The binding site on the small ribosomal subunit protein bS20, from bacteria, poses a mixed chemical problem. Its helices expose nonpolar side chains among acidic and basic ones, so a binder has to cover hydrophobic surface without leaving the neighbouring charges buried and unpaired. All structures and binding effects described here were computed, and none was measured.

Target sequence: MANHASALKRHRQSQKRRDRNRAIKSSIRTAIKGAKADIEEGKLAEAKESLRVAERMLAKAASKGVVPKRAARRNVSRLAKKFNSMTKKTKK

Starting binder, a 116-residue nanobody: QLQLVESGGGLVQAGGSMRLSCAASGSVRNRLRGWHRQAPGKQRELVAAINGPFEFEDDSVKGRFTISRDNTKNTVYLQMNSLKVEDTAVYYCARKKFGQRKGNYWGQGTQVTVSS

Backbone model:
């Protein structure tokens, strides 16, 4: 009877998935924080880069089911609004 | 102080391939790293980036360019295939700064020229 070995394998794989998802969420949070900081400092080129990277990471995580699709869209929208507000001030 | 050194640029025929390297003088673990390019008369644009488990190539180069890394050497690579004349630019590597200082460290740039 192989139920014990199969259960251990499923447990290890489940724990590995949870750890990966936690790492992905942590990376996304850092990327969002970095984008906000670049925007707040008025560094246009850096803010464009950080916004684009955060957007792509959120989209990929939503596609993989690591974050809810609604949450990903909301974060992208909030960052885009903040960026647009910054470019209007810089432009005058 | 972190230094970024690009290498691998030069002249290449259209349709050809080239690999750029960006070596960092210190640890770059878990930091956003990327490649940008600036053609004459154009703004610097993001080409590719890597951040933890995420790799990204801009749509304009997707399928032709691939970013990768070797963390044991603190090096990021850009493999460029099927090169076009419009890929001609100075290529810069970048890495996100630590702590309260925001923005990027930038390399000095390496010229890539694609001739027809």
């Amino acid at each position: 009877m192989a139920n014990h070995a199969s259960a251990l394998k499923r447990h290890r794989q489940s724990q590995k998935r949870r750890d990966r998802n936690r790492a992905i969420k942590s990376s996304i949070r850092t990327a969002i924080k970095g984008a906000k900081a670049d925007i707040e400092e008025g560094k246009l080129a850096e803010a464009k880069e950080s916004l684009r990277v955060a957007e792509r990471m959120l989209a990929k995580a939503a596609s993989k089911g690591v974050v809810p699709k609604r949450a990903a869209r909301r974060n992208v929208s909030r960052l885009a609004k903040k960026f647009n507000s910054m470019t209007k001030k810089t432009k005058k | 102080q972190l230094q970024l050194v690009e290498s691998g640029g030069g002249l290449v025929q259209a349709g050809g391939s080239m690999r750029l390297s960006c070596a960092a003088s210190g640890s770059v673990r878990n930091r956003l790293r990327g490649w940008h390019r600036q053609a004459p008369g154009k703004q610097r644009e993001l080409v590719a980036a890597i951040n933890g488990p995420f790799e990204f190539e801009d749509d304009s180069v997707k399928g032709r360019f691939t970013i990768s890394r070797d963390n044991t050497k603190n090096t990021v690579y850009l493999q460029m295939n099927s090169l076009k004349v419009e890929d001609t630019a100075v290529y810069y590597c970048a890495r996100k700064k630590f702590g309260q200082r925001k923005g990027n460290y930038w390399g000095q740039g390496t010229q890539v020229t694609v001739s027809s």

Residues are numbered sequentially along each chain, not by an antibody scheme. In the starting model, CDR2 lay against target Ile24, Arg56, Met57 and Lys60, while CDR3 reached target Asp38 and Glu41. Each mutant was built on the running best, initially this design.

## Mutant 1: CDR2 and CDR3

When Ala49→Tyr + Lys96→His + Lys102→Glu + Gly103→Ala was introduced, predicted binding declined. CDR2's Ala49 had only grazed target Val53. In CDR3, Lys96 had formed a salt bridge with target Asp38, Lys102 had rested against target Glu41, and Gly103 had made a backbone hydrogen bond to target Asp38. Removing positive charge near these acids plausibly hurt, but the mutant could not be placed reliably, and no substitution could be singled out.

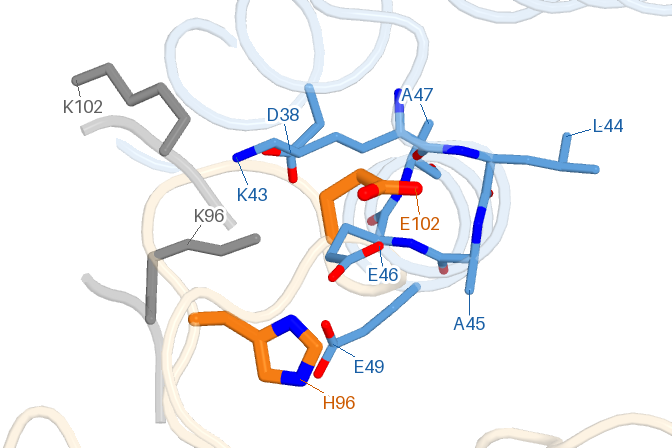
Lys102→Glu and Lys96→His overlaid on the earlier pose near target Asp38, Lys43 and Glu46, with old side chains gray, new ones orange and target residues blue. In every panel, a dashed line is a polar contact in that particular model; a bond that most other predictions lack is treated as absent in the text.

## Mutant 2: all three loops

Leu32→Asn + Pro53→Ala + Asn104→Pro was expected to weaken the complex. CDR1's Leu32 had covered target Val53, CDR2's Pro53 had met target Ile24, and CDR3's Asn104 had brushed target Glu46 and Glu49. No dependable pose emerged. Poorer nonpolar packing or a proline constraint on CDR3 could each have contributed.

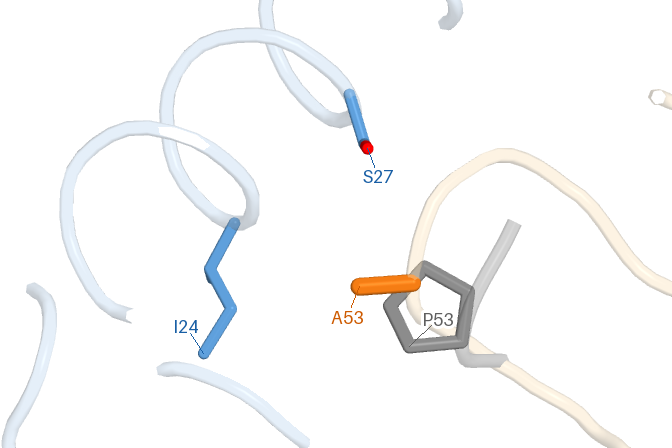
Pro53→Ala beside target Ile24 and Ser27.

## Mutant 3: two tryptophans, two hydroxyls

With Asn51→Ser + Phe54→Trp + Phe56→Trp + Lys96→Thr present, the binder's modelled hold loosened. Asn51 and Phe54 had shared target Met57, and Phe56 had leaned on target Arg56. The larger rings may have fitted poorly, and threonine could not reproduce Lys96's salt bridge, but the new pose was too uncertain to distinguish these causes.

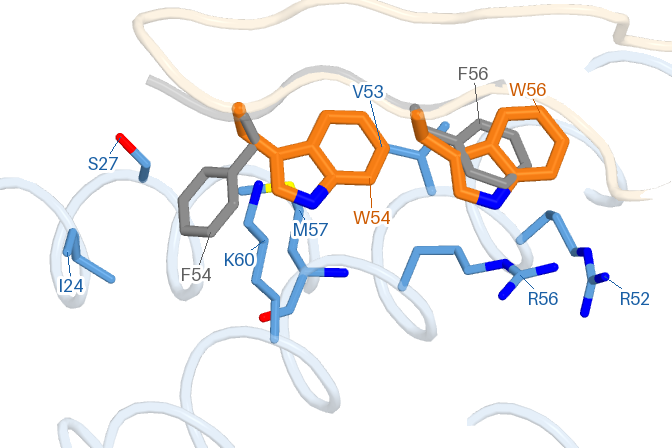
Phe54→Trp and Phe56→Trp overlaid on the earlier pose near target Ile24, Arg56, Met57 and Lys60.

## Mutant 4: position 56

Computationally, the binder carrying Phe56→Ile bound far more favorably than the running best and replaced it. The CDR2 phenylalanine had contacted target Arg56, whereas isoleucine lay against both target Arg52 and Arg56. The binder shifted, bringing framework His36 and Leu46 onto target Ala45 and Lys48, and Asn51 onto target Val53. A compact branched side chain probably suited the arginines' hydrocarbon stems better than a ring.

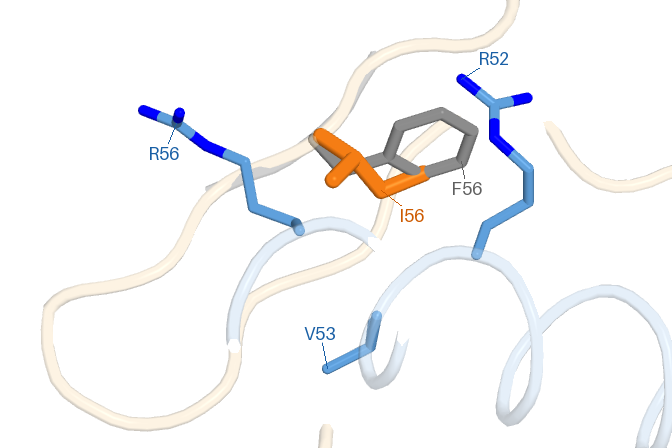
Phe56→Ile near target Arg52, Val53 and Arg56, with the old binder overlaid on the new pose.

## Mutant 5: position 51

Asn51→His in CDR2 greatly weakened predicted binding. Asparagine had touched target Val53; histidine instead hydrogen-bonded to the backbone of target Ser27 and met target Thr30, Ala31 and Met57. The binder moved and gave up the framework contacts just acquired, which may have outweighed the local gains.

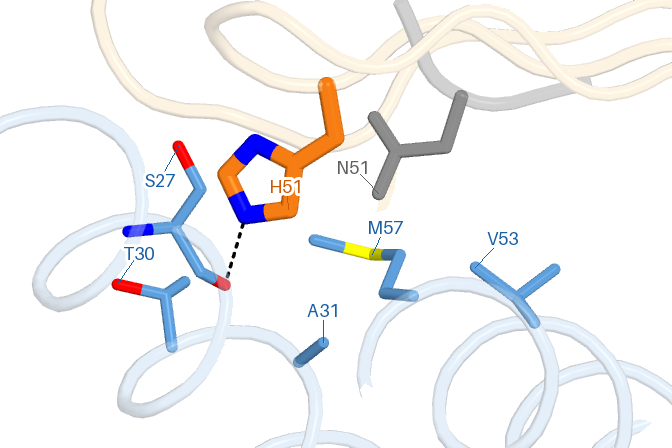
Asn51→His among target Ser27, Thr30, Ala31, Val53 and Met57.

## Mutant 6: three CDR2 positions

When Asn51→His + Glu55→Ala + Ile56→Val was introduced, predicted binding improved, and all three were carried forward. This time His51 stayed on target Val53, and Val56 retained the packing against target Arg52 and Arg56. Position 55 lost its backbone hydrogen bond to target Arg56, and framework Trp106 lost its bond to target Glu46. These contacts did not explain the gain, though histidine's effect evidently depended on its neighbours.

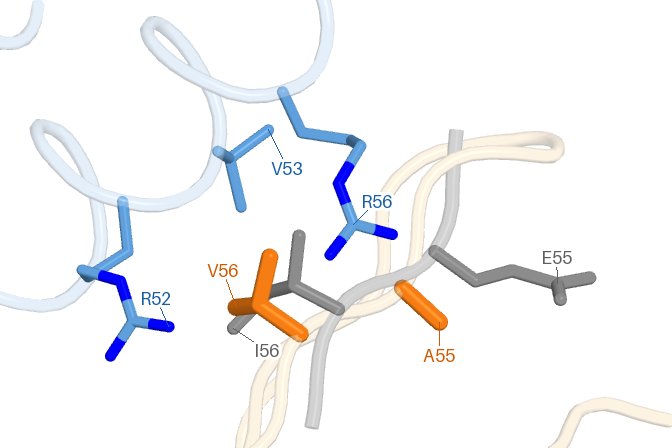
Ile56→Val and Glu55→Ala beside target Arg52, Val53 and Arg56.

## Mutant 7: position 54

Phe54→Leu was expected to strengthen the complex, and this mutant became the running best. The CDR2 ring had lain against target Arg56, Met57 and Lys60; leucine settled among target Ile24, Ser27, Met57 and Lys64. In the shifted pose, framework Arg44 gained a salt bridge with target Glu49. The smaller aliphatic side chain may have fitted this nonpolar patch better, letting the binder reseat.

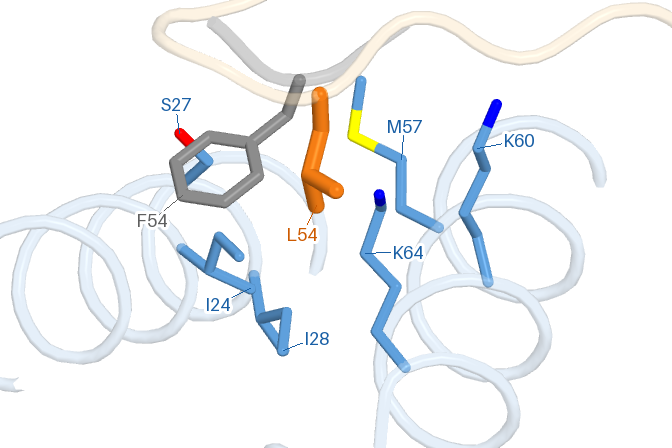
Phe54→Leu near target Ile24, Ser27, Met57 and Lys64, with the old binder overlaid on the new pose.

## Mutant 8: position 100

With Gln100→Lys in CDR3, the predicted hold loosened. Glutamine had made no lasting contact, and lysine only skimmed target Glu41. Elsewhere, binder Arg44 lost its bridge to target Glu49, a possible indirect cause of the decline.

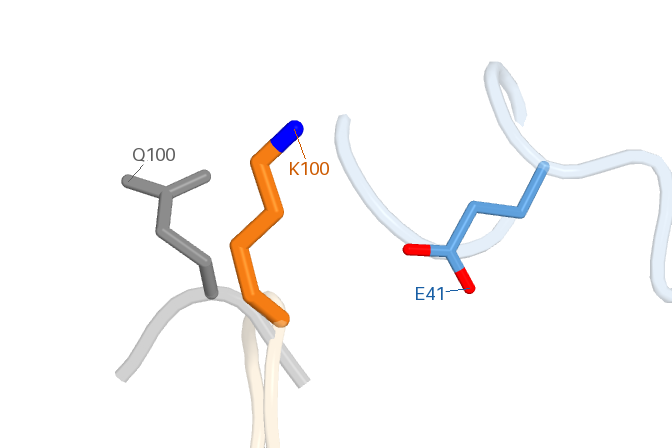
Gln100→Lys near target Glu41.

## Mutant 9: position 96

Computationally, the Lys96→Tyr mutant bound less favorably than the running best. This CDR3 lysine had contacted target Gly34, paired with target Asp38 and hydrogen-bonded to target Ser50. Tyrosine traded all of that for packing on target Val53, while binder Asp59 lost its bridge to target Arg52. A neutral ring seemed a poor replacement for a charged hydrogen-bond donor here.

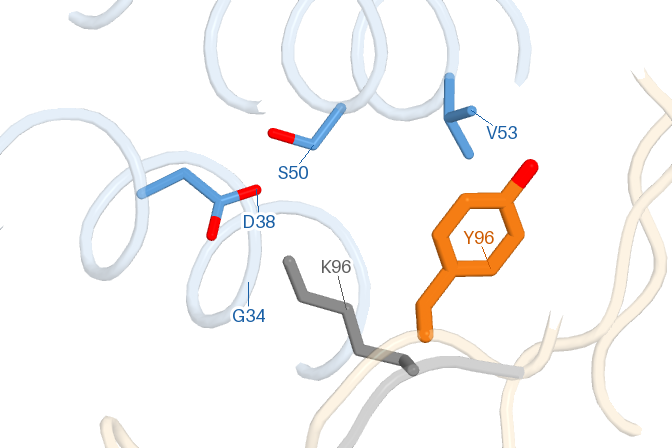
Lys96→Tyr among target Gly34, Asp38, Ser50 and Val53.

## Mutant 10: three tyrosines and a threonine

Ala55→Thr + Glu57→Tyr + Lys96→Tyr + Gly103→Tyr sharply weakened modelled binding. In CDR2, position 55 kept its backbone hydrogen bond to target Lys60, and position 57 remained marginal. In CDR3, both Lys96's salt bridge and Gly103's backbone hydrogen bond to target Asp38 disappeared. Losing both links to that acid may explain the large decline, although the substitutions were not separated.

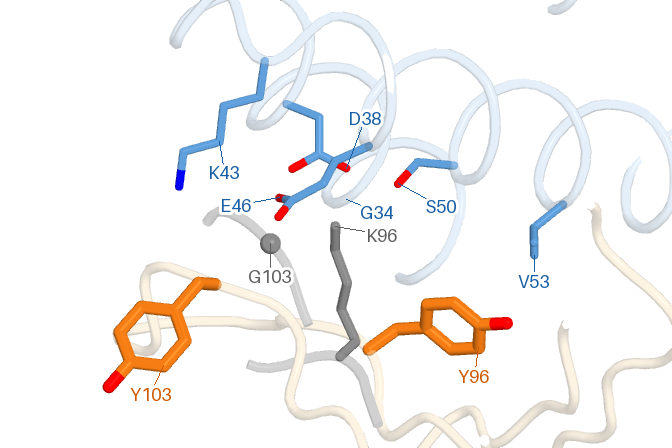
Lys96→Tyr and Gly103→Tyr near target Asp38, Lys43, Ser50 and Val53.

## Mutant 11: position 53

When Pro53→Ser was introduced into CDR2, computed binding declined. Proline had nestled against target Ala23 and Ile24, whereas serine scarcely reached the latter. This nonpolar spot probably suited proline's hydrocarbon ring, which may also have steadied the loop.

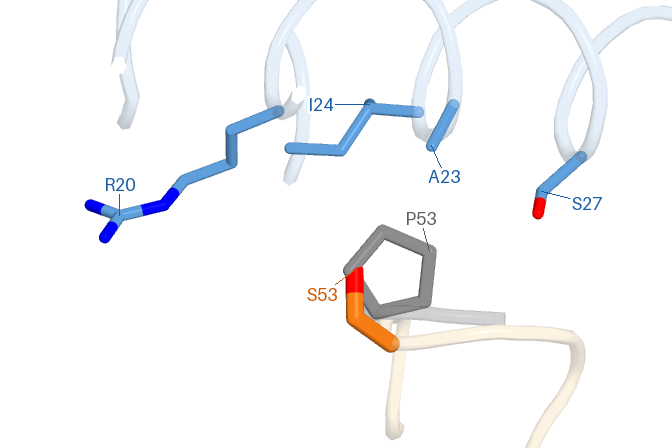
Pro53→Ser beside target Arg20, Ala23, Ile24 and Ser27.

## Mutant 12: positions 53, 96 and 104

Pro53→Gly + Lys96→Tyr + Asn104→Ser was expected to weaken the complex severely. Glycine surrendered proline's packing, Tyr96 again left target Asp38 for Val53, and Ser104 lacked asparagine's backbone hydrogen bond to target Glu46. Losses in the two loops probably added up, though each one's share was unknown.

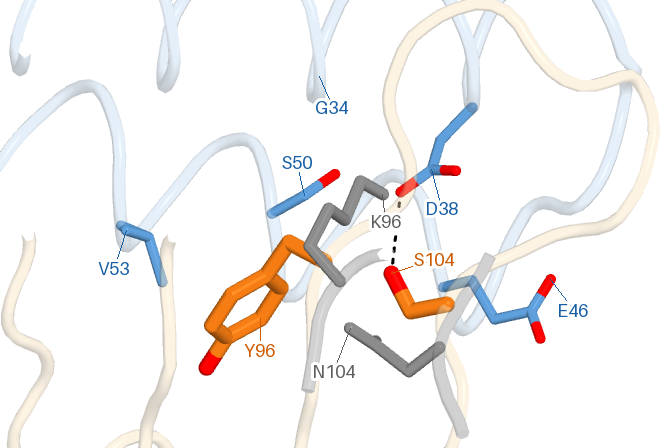
Lys96→Tyr and Asn104→Ser near target Asp38, Glu46, Ser50 and Val53.

## Mutant 13: rearranged charges

With Gly52→Arg + Gln100→Arg + Lys102→Glu + Gly103→Arg present, the predicted hold stayed about the same, and the running best was retained. Binder Arg52 made a backbone hydrogen bond to target Ser27, while Arg100 only grazed the target. Position 102 lost its bridge to target Glu41, and position 103 its bond to target Asp38. Binder Lys96 also released that aspartate, but Lys97 took over the pairing, so gains may have offset losses.

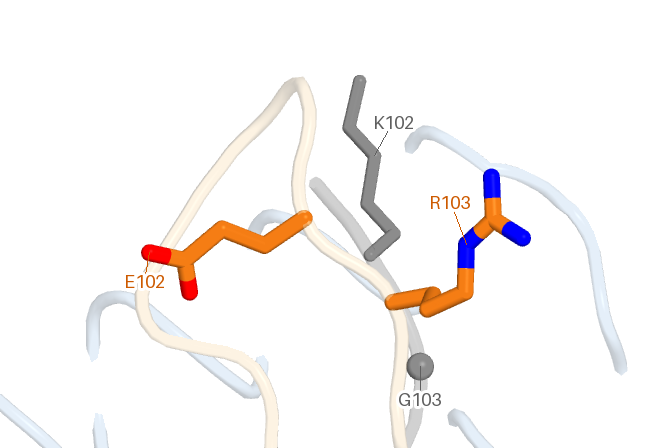
Lys102→Glu and Gly103→Arg, with the old binder overlaid on the new pose and no target residue near enough to draw.

## Mutant 14: four charged side chains

Computationally, the binder carrying Gly52→Arg + Ala55→Glu + Lys97→Arg + Gln100→Lys bound more favorably and became the running best. Binder Arg52 turned a glancing contact with target Ser27 into a backbone hydrogen bond, and Glu55 kept the one to target Lys60. Positions 97 and 100 had no steady contact before or after, but nearby Phe98 now lay against target Thr30, Lys33 and Gly34. The gain may have come partly from a change in CDR3's shape.

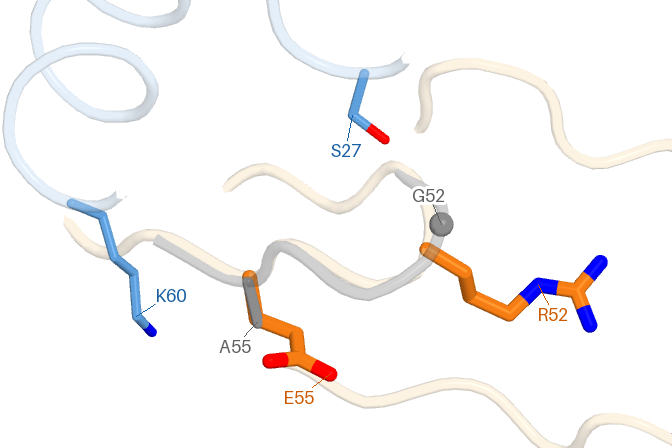
Ala55→Glu and Gly52→Arg with target Ser27 and Lys60.

## Mutant 15: a neutral position 55

Glu55→Gln in CDR2 left predicted binding essentially as it was and was not kept. The hydrogen bond to target Lys60 persisted, as would be expected of a backbone interaction that did not need the side chain's charge.

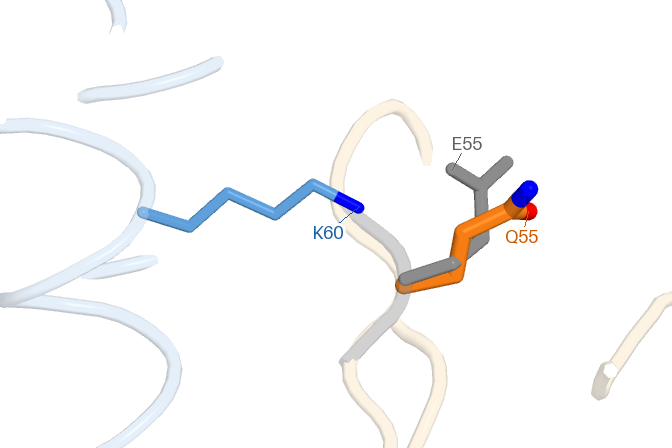
Glu55→Gln beside target Lys60.

## Mutant 16: position 52

When Arg52→Gly was introduced into CDR2, predicted binding fell steeply. The backbone hydrogen bond to target Ser27 vanished, along with binder Arg44's bridge to target Glu49 and His36's packing there. Glycine's flexibility may have unsettled the pose. The reversal showed that arginine mattered in this background, but not that its charge was responsible.

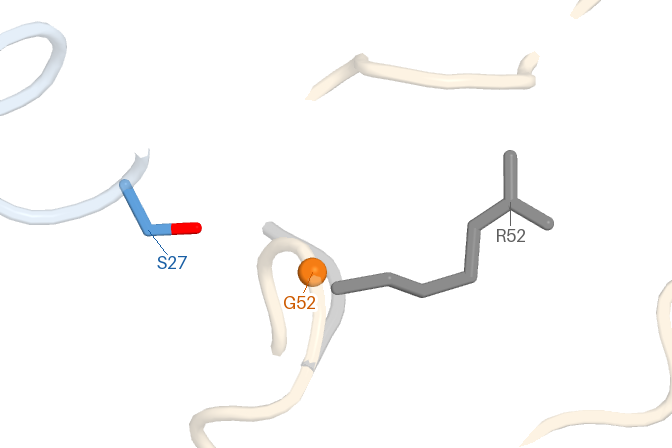
Binder Arg52→Gly beside target Ser27.

## Mutant 17: position 49

Ala49→Met was expected to weaken the complex greatly. This CDR2 alanine had sat against target Val53, which the longer methionine hardly touched. Binder Arg44 again lost its bridge to target Glu49. The extra bulk probably could not fit where the two proteins approached closely.

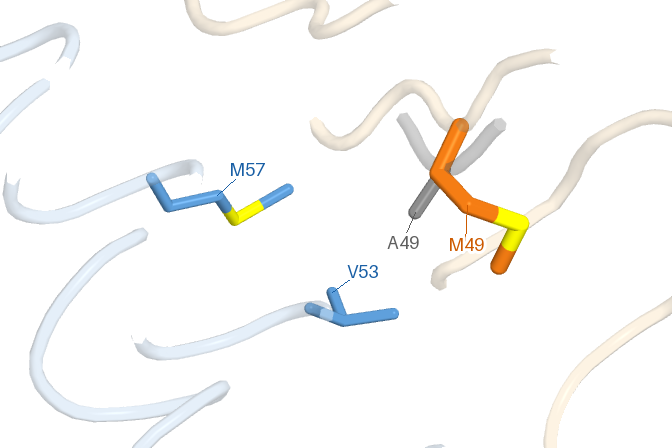
Ala49→Met near target Val53 and Met57.

## Mutant 18: a basic position 55

With Glu55→Lys present, the modelled hold was about unchanged, and the running best stood. The backbone hydrogen bond to target Lys60 survived even charge reversal, suggesting that this side chain contributed little.

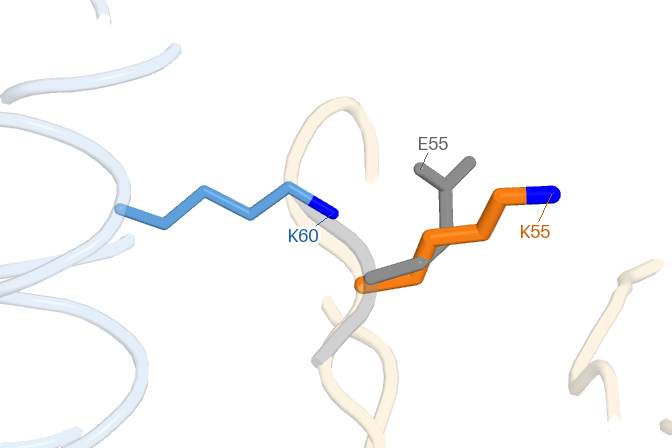
Glu55→Lys beside target Lys60.

## The resulting design

Mutant 14 was the overall best, with a confidently modelled interface and predicted binding far better than at the start. It carried Asn51→His + Gly52→Arg + Phe54→Leu + Phe56→Val + Lys97→Arg + Gln100→Lys, position 55 having returned to glutamate.

Final sequence: QLQLVESGGGLVQAGGSMRLSCAASGSVRNRLRGWHRQAPGKQRELVAAIHRPLEVEDDSVKGRFTISRDNTKNTVYLQMNSLKVEDTAVYYCARKRFGKRKGNYWGQGTQVTVSS

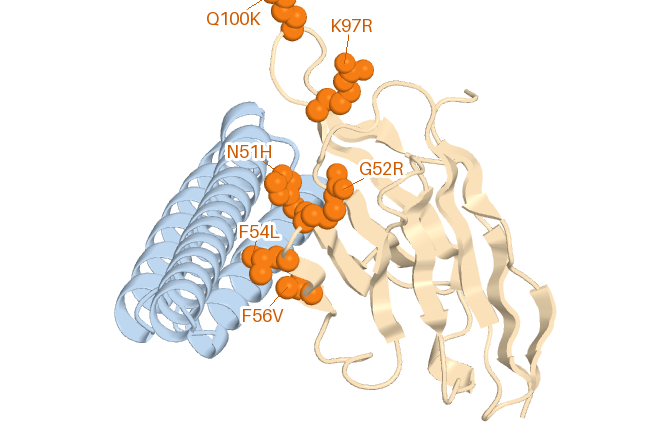
The final complex, with the target pale blue, the binder pale orange and side chains that differ from the start as orange spheres.

## What the predictions favored

In CDR2, the predictions favored compact nonpolar side chains: Ala49 against target Val53, Pro53 against target Ala23 and Ile24, Leu54 against target Ile24 and Met57, and valine or isoleucine at 56 along target Arg56. Binder Arg52 was strongly preferred to glycine in the final background, His51 depended on context, and position 55 accepted either charge or none.

Around this packing, they favored paired charges: binder Lys96 with target Asp38, and binder Arg44 with target Glu49. The final model also paired binder Lys102 with target Glu41, and binder Asp59 with target Arg52 and Arg56. Of these binder residues, only Lys96 was tested alone. The choices to avoid were phenylalanine at 54 or 56, bulk at 49, serine at 53, and substitutions that left target Asp38 without a positive partner.